Tuning a nanobody against a CENP-V/GFA domain protein

The target, a CENP-V/GFA domain-containing protein from Onygenales: MTTPIVLRGGCACAHIRYTSTTLPTSMTNCACIQCRKASGSPYQTFASFPTPAITWDSNREPKYFKSSSFARRGFCDRCGSSLLFQMDKSPEIISLAAGSIDDWDVKELRKPDVYYWLKEKATWWDVPENEARKCEVYPEEEMEEELRLRDGVPV

The starting nanobody: QVQLVESGGGLVQAGGSLRLSCAASGSLSNLVIMGWYRQAPGKQRELVAVIIKNGATKYADSVEGRSTISSDNAKNTVYLQLSSLKPEDTAVYYCNALKSRNGGFDNLKKYWGQGTQVTVSS

Predicted starting complex, target first:
């Protein structure tokens, strides 16, 4: 039995395309300096998926680089779109830039429910008033696991 | 809250096989990923295999072709069949589960079992 595709996305030039058989497991915003510089934005919004749900069209994946000692990022090397973030210690989850989703073609997407790393927020930007949780780093209940995933890198 | 209990570990000779089981109980709504990690002495915990509710799987390169992950959704149990075992497979094997977000913060939690020891002798 073939599981139906429920979501599609890709880079701006369509060189890198993907499908998912699930909706995201989470939608989050991260305002840390690396995410700001990688996206060129005051924060980067991620849609996280189970890694097995994601298939890259024609087996063509983003270009990868080690963005830190604990994570890699992926981008389209033709158009520059920032597409992917993945923690080395959590390979079962892949985080894709939410802006890469063809949101016009998706039945239902949840709004992001958190802003991470507001202690590093851009000075020229104010956090929108919305129902998302606003965190200096991470929610308290996530802190232990996030520290484990960062392999001792200080928060 | 989710509780994960591993079983099926033990001592086995190189070339042998084992089947690990992970039974999940508790509040299982929105549970979307289950899988297995392992940690050998002095090494970092590494992914072995994952399965999601739609049956899709992913394996670490180190065990591809030598492992099969499967699920029995009626029993809320995930299995890892390991074959052609090598001394390098000696580790504590941990069951892992993740819930999806559904608009609440408690759906960000990851759950871990206590681990089951696998020892492969030469």
């Amino acid at each position: 039995m073939t599981t139906p595709i429920v979501l599609r996305g890709g880079c701006a030039c369509a060189h890198i395309r993907y499908t998912s058989t699930t909706l995201p497991t989470s939608m989050t915003n991260c305002a840390c300096i690396q995410c700001r510089k990688a996206s060129g934005s005051p924060y980067q919004t991620f849609a996280s998926f189970p890694t097995p749900a994601i298939t890259w069209d024609s087996n063509r994946e983003p270009k990868y680089f080690k963005s830190s000692s604990f994570a890699r990022r992926g981008f389209c090397d033709r158009c520059g779109s920032s597409l992917l973030f993945q923690m080395d210690k959590s390979p079962e989850i892949i985080s894709l830039a939410a802006g890469s989703i063809d949101d016009w073609d998706v039945k239902e997407l949840r709004k992001p429910d958190v802003y991470y790393w507001l202690k590093e927020k851009a000075t020229w930007w104010d956090v929108p008033e919305n129902e998302a949780r606003k965190c200096e780093v991470y929610p308290e209940e996530e802190m232990e696991e996030e520290l484990r995933l960062r392999d001792g890198v200080p928060v | 809250q989710v509780q994960l209990v591993e079983s099926g570990g033990g001592l086995v000779q190189a070339g042998g096989s084992l089947r690990l089981s992970c039974a999940a109980s508790g509040s299982l709504s929105n549970l979307v990923i289950m899988g297995w990690y392992r940690q050998a002495p002095g090494k970092q915990r590494e992914l072995v295999a994952v399965i999601i509710k739609n049956g899709a799987t992913k394996y670490a390169d180190s065990v591809e072709g030598r492992s099969t992950i499967s699920s029995d959704n009626a029993k809320n149990t995930v299995y890892l069949q390991l074959s052609s075992l090598k001394p390098e497979d000696t580790a504590v094997y941990y069951c892992n589960a993740l819930k999806s977000r559904n608009g609440g913060f408690d759906n960000l939690k990851k759950y871990w079992g206590q681990g089951t020891q696998v020892t492969v002798s030469s």

The site includes a proline-rich patch on the target (Pro50, Pro52, Pro91, Glu92 and Ile93), which meets the nanobody's CDR1, CDR2 and framework. CDR3 reaches the target's Thr25 strand and acidic residues such as Asp113 and Glu142. Both chains are numbered sequentially, without an antibody numbering scheme, and all mutations are in the nanobody.

Nothing here is measured: every structure and outcome is a computer prediction. Each variant is built on and compared with the working design, the best so far.

1. What does N96D/R101Y/L108W do? Prediction: affinity is about level, and the working design stays. The pose shifts, Tyr101 gives up arginine's salt bridges to target Asp113 and Glu142, and Asp96 puts negative charge near target Glu92. The contacts don't explain why this costs so little.

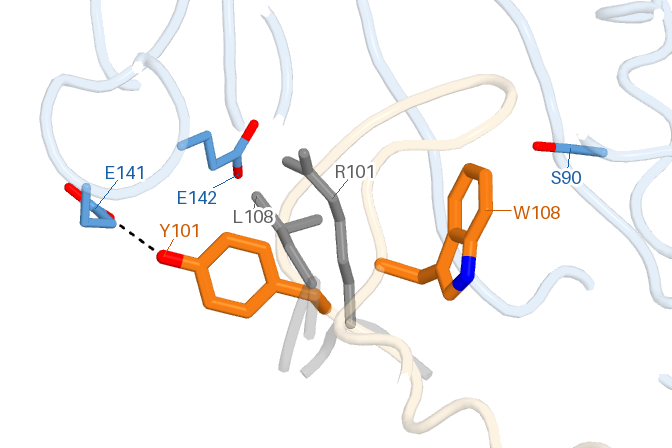
R101Y and L108W near target Ser90, Glu141 and Glu142, with the old binder overlaid on the new pose, old side chains gray, new ones orange and target residues blue. Throughout, dashed lines are the polar contacts of just the one model drawn; the text counts only contacts that most of the models share.

2. How does I52V/N96K/S100T fare? Prediction: affinity falls sharply. In CDR2, the shorter Val52 keeps target Pro50 and Pro52 but loses Ala53. Lys96 gains a salt bridge to target Glu92 while the nanobody's Lys110 loses its own, so the new pairing may merely replace an old one.

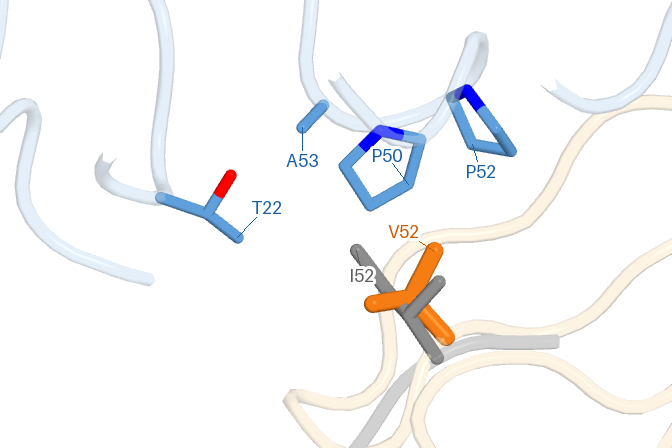
I52V beside target Pro50, Pro52 and Ala53.

3. What about N54G/R101N? Prediction: a steep fall in affinity, with no reliable pose. Asn54 had touched target Thr3 and hydrogen-bonded to Thr21, which glycine has no side chain to do. Asn101 lacks the charge behind arginine's salt bridges. Either loss could matter.

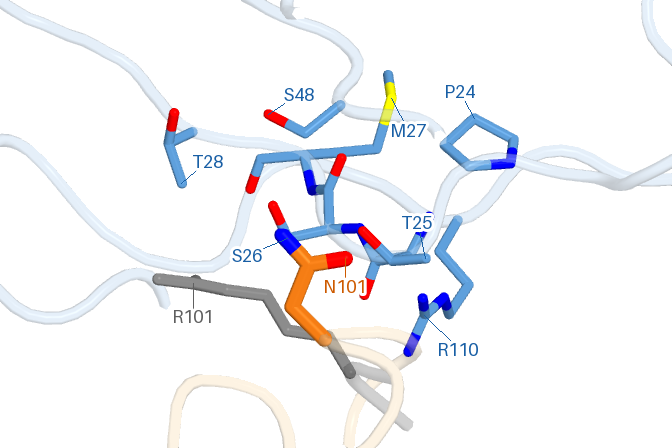
R101N, placed on the earlier pose, near target Thr25, Ser26 and Met27.

4. What happens with G104Q/F105Q/N107R in CDR3? Prediction: affinity rises, and this becomes the working design. Position 105 trades packing on target Arg133 for a hydrogen bond to Glu141. Previously without a steady contact, position 107 now lies against target Glu142 and forms a salt bridge with Glu146. Gln104 only grazes the target. Polar and positive groups plausibly suit this acidic stretch.

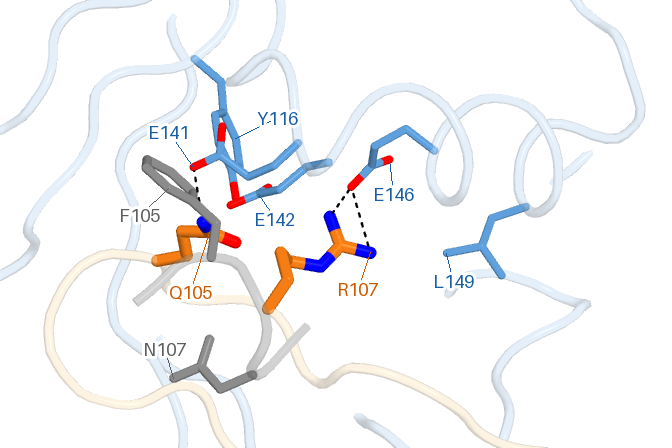
N107R and F105Q near target Glu141, Glu142 and Glu146, with the old binder overlaid.

5. Where does D106H/L108R lead? Prediction: affinity falls. Leu108 had been resting on target Ile93, whereas arginine only brushes Glu142 and Glu144, and His106 makes little contact. The pose shifts, bringing some new contacts but breaking Lys110's salt bridge to target Glu145. Losing the hydrophobic partner for Ile93 may contribute.

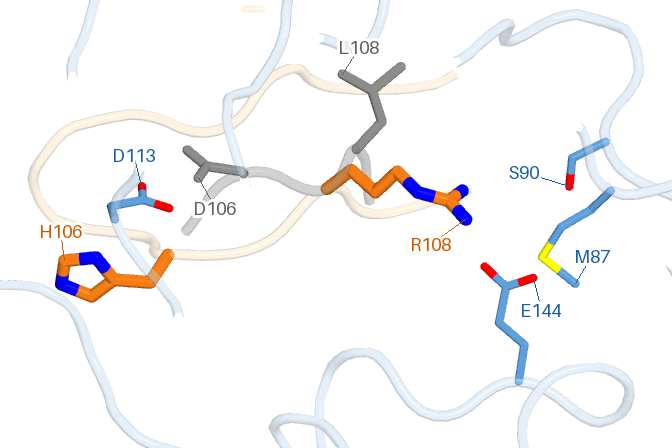
D106H and L108R near target Ser90, Asp113 and Glu144, with the old binder overlaid.

6. And S100L/D106G/L108Y? Prediction: affinity rises, so all three mutations are carried forward. Tyr108 keeps leucine's packing on target Ile93 and adds a hydrogen bond to Thr25. Gly106 bonds backbone to backbone with that same threonine, which Leu100 just grazes. Glycine's flexibility may let the loop settle against the strand, though no mutation is tested alone.

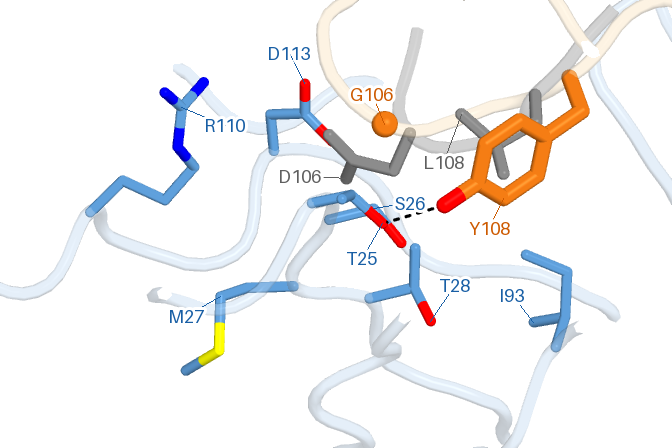
D106G and L108Y beside target Thr25, Ser26 and Ile93.

7. What comes of V50D/R101N? Prediction: affinity falls a long way, and the complex cannot be placed with confidence. Val50 had packed on target Pro52, a nonpolar ring that offers aspartate's charge no partner. The variant also removes the arginine that bonded to the backbone of target Glu141 and leaned on Glu142.

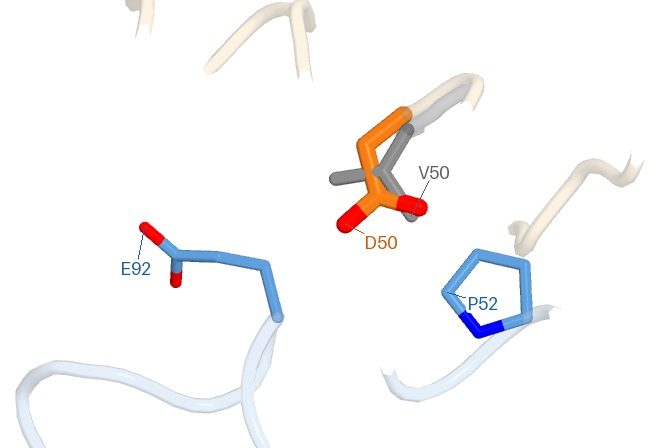
V50D, placed on the earlier pose, near target Pro52 and Glu92.

8. How about I52P/K110R? Prediction: affinity falls heavily, with no dependable pose. Proline may distort CDR2 where Ile52 covered target Pro50, Pro52 and Ala53. Arg110 keeps the nanobody's charge, but its larger tip may not fit lysine's bonds to target Lys89, Ser90 and Glu92.

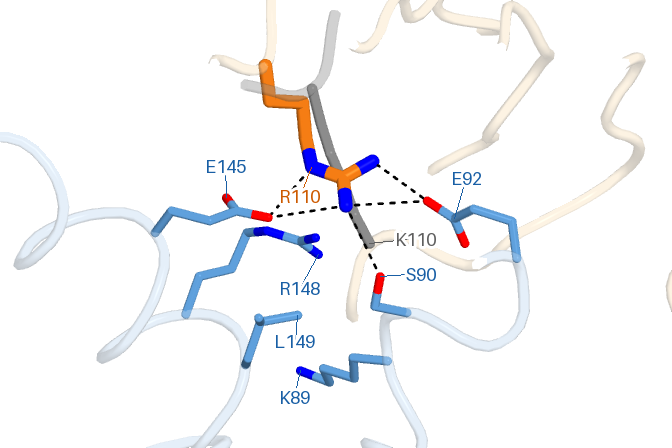
K110R beside target Lys89, Ser90 and Glu92.

9. What is the effect of T57I/R101N/Y108V? Prediction: a large fall in affinity. Val108 loses both the hydrogen bond to target Thr25 and the packing on Ile93, and Asn101 loses hold of target Glu141 and Glu142. Both side chains are probably too short. Position 57 skims target Pro52 as before.

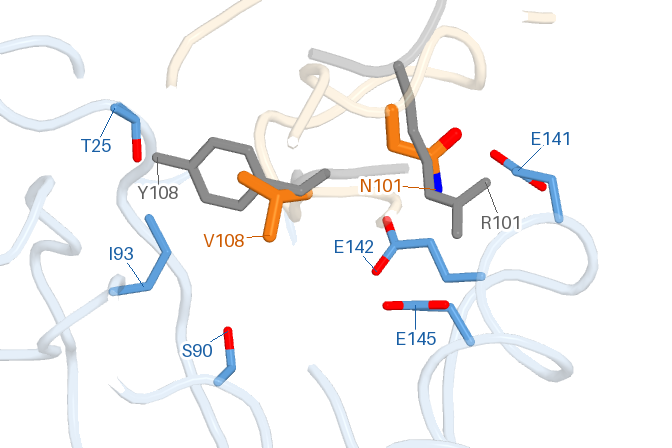
Y108V and R101N near target Thr25, Ile93, Glu141 and Glu142.

10. How does I52L/R107N/K109R compare? Prediction: affinity falls far below the working design's. Leu52 keeps isoleucine's partners, and position 109 stays off the target. Asn107 still touches target Glu142, but arginine's salt bridges to it and Asp113 are gone. Lost charge is a likely cause, though the nanobody's Ile33 and Arg101 also lose packing.

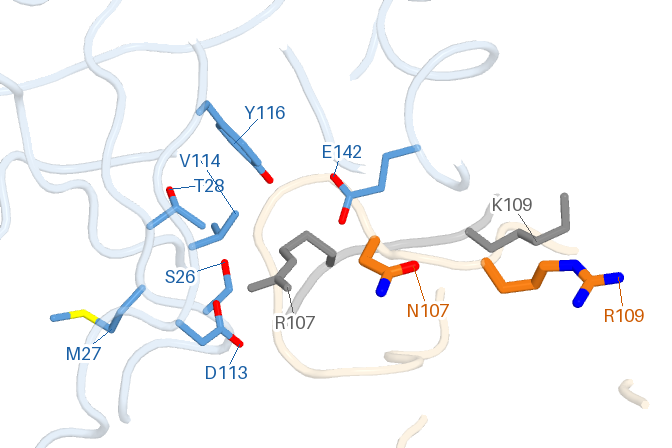
R107N and K109R near target Asp113, Tyr116 and Glu142.

11. What follows from I33R/K58F/L100W? Prediction: affinity falls steeply, and no trustworthy pose emerges. Ile33, in CDR1, had sat against target Pro50, Glu92 and Ile93, where a long arginine may not fit. Phe58 replaces a lysine that lay along target Thr51 and Pro52, and Trp100 adds bulk near target Thr25. The effects can't be separated.

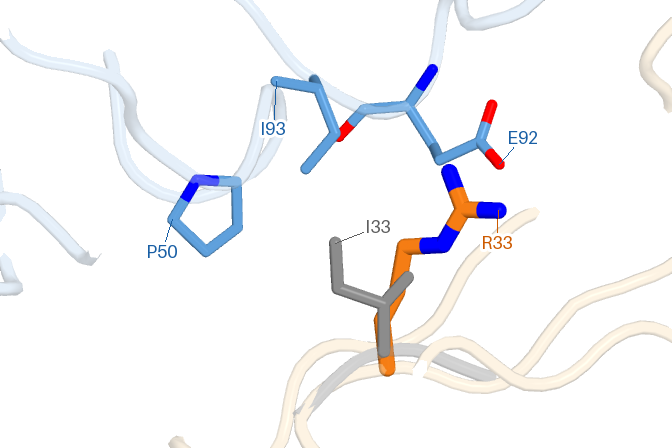
I33R, placed on the earlier pose, near target Pro50, Glu92 and Ile93.

12. What does V50T/I52G/T57N do to the complex? Prediction: affinity falls markedly, leaving the pose uncertain. All three positions had lain on or near target Pro52. Glycine removes Ile52's side chain and threonine makes position 50 more polar, probably stripping the hydrophobic cover from the target's prolines.

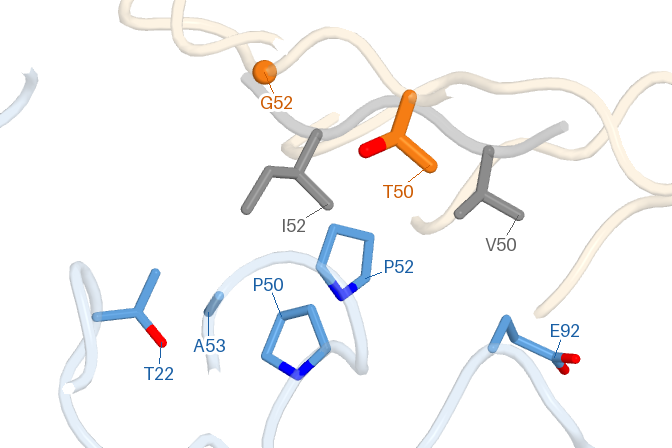
I52G and V50T near target Pro50, Pro52 and Ala53.

13. How does N54S/R101K/G106N turn out? Prediction: a sharp fall in affinity. Ser54 still touches target Thr3 but loses the hydrogen bonds to it and Thr21. Lys101, despite keeping the charge, finds no steady partner, and Asn106 loses glycine's backbone bond to target Thr25. Modest chemical changes thus loosen three contact points together.

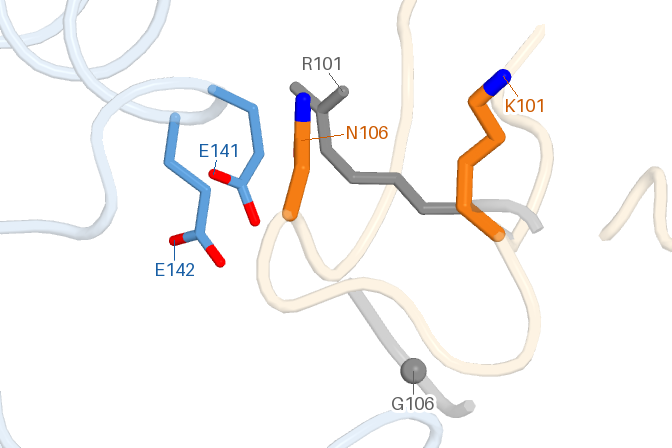
G106N and R101K near target Glu141 and Glu142, with the old binder overlaid.

14. And L98V/R107Y/Y108M? Prediction: affinity falls. Val98 no longer reaches target Ile93, while Met108 reaches it but loses the hydrogen bond to target Thr25. Tyr107 swaps salt bridges for packing on target Glu141 and Glu142 and a bond to Glu141's backbone, contacts much like those Arg101 now loses. The gains apparently don't cover the losses.

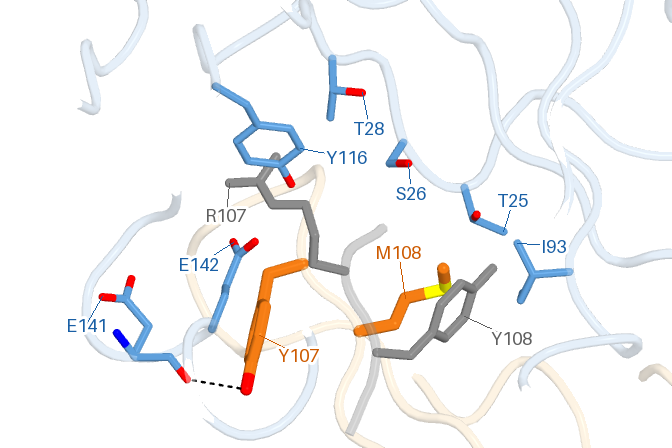
R107Y and Y108M near target Thr25, Ile93, Glu141 and Glu142.

15. What about I33T/Q105S? Prediction: affinity rises, making this the working design. Gln105 had been making only glancing contact. Serine nestles against target Ser26 and Met27 and hydrogen-bonds to Met27, Arg110, Asp113 and Arg133, partly through backbone atoms. Thr33 keeps target Pro50 and Glu92 but loses Ile93, and Arg101 lets go of target Glu141 and Glu142. Serine's snug fit is the likelier source of the gain.

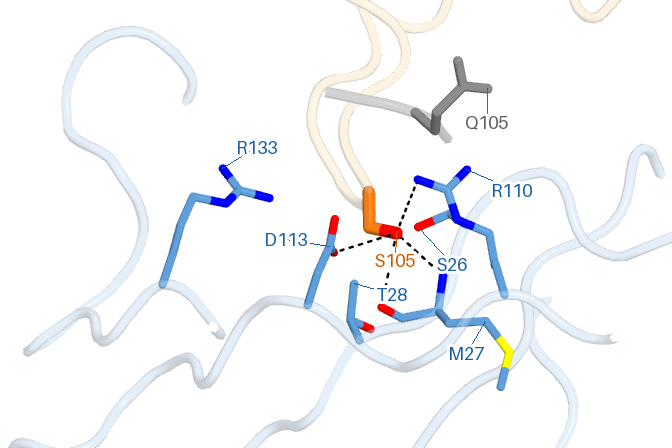
Q105S near target Met27, Arg110, Asp113 and Arg133, with the old binder overlaid.

16. What happens with N54Y/T57L/R107Y? Prediction: affinity falls a great deal, without a credible pose. A bulky tyrosine replaces the asparagine bonded to target Thr3 and Thr21, and Tyr107 cannot keep arginine's salt bridges to target Glu141 and Glu142. Position 57 had little contact, so the other two are the likelier causes.

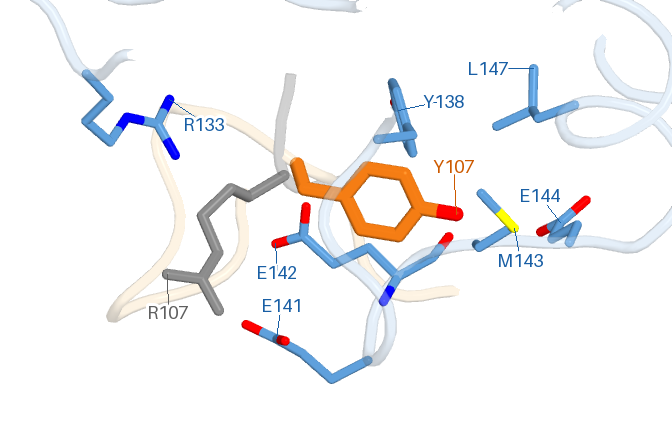
R107Y, placed on the earlier pose, near target Arg133, Glu141 and Glu142.

The best design is variant 15, which carries I33T/S100L/G104Q/F105S/D106G/N107R/L108Y. Its interface is modelled with confidence, and its predicted affinity is far above the starting nanobody's.

Its sequence: QVQLVESGGGLVQAGGSLRLSCAASGSLSNLVTMGWYRQAPGKQRELVAVIIKNGATKYADSVEGRSTISSDNAKNTVYLQLSSLKPEDTAVYYCNALKLRNGQSGRYKKYWGQGTQVTVSS

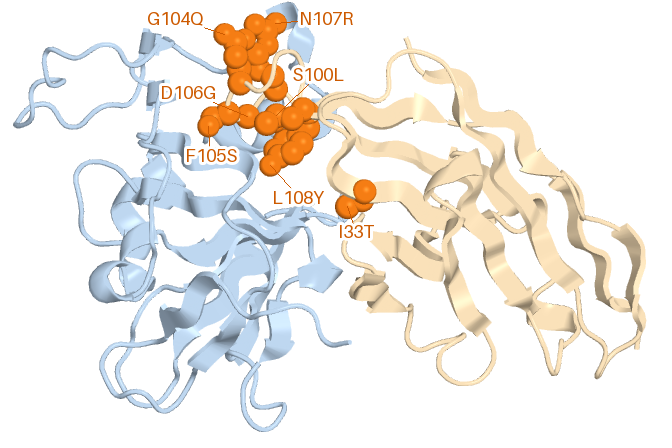
The final complex, with the target pale blue, the nanobody pale orange and the side chains that differ from the start as orange spheres.

So what does this target want? Mutations always come in groups, so single-position lessons are inferences. Over the target's prolines, the predictions favor keeping the nanobody's hydrophobic Leu47, Val50 and Ile52, with Leu98 against target Ile93. They also favor polar anchors on the nanobody: Asn54 for target Thr3 and Thr21, Tyr37 for Glu92, and Lys110 for Lys89 and Ser90.

In CDR3, they favor a small hydrogen-bonding serine at 105, glycine at 106 beside the target's strand, a positive arginine at 107 for the target's glutamates, and a tyrosine at 108 that both packs and bonds.

The predictions disfavor replacing Ile52, Asn54 or Arg107, putting charge at 33 or 50, and shrinking 108. Arg101 is less clear: it has no steady contact in the final model and is replaced by tyrosine in a neutral variant, yet every variant with asparagine or lysine there falls sharply in predicted affinity.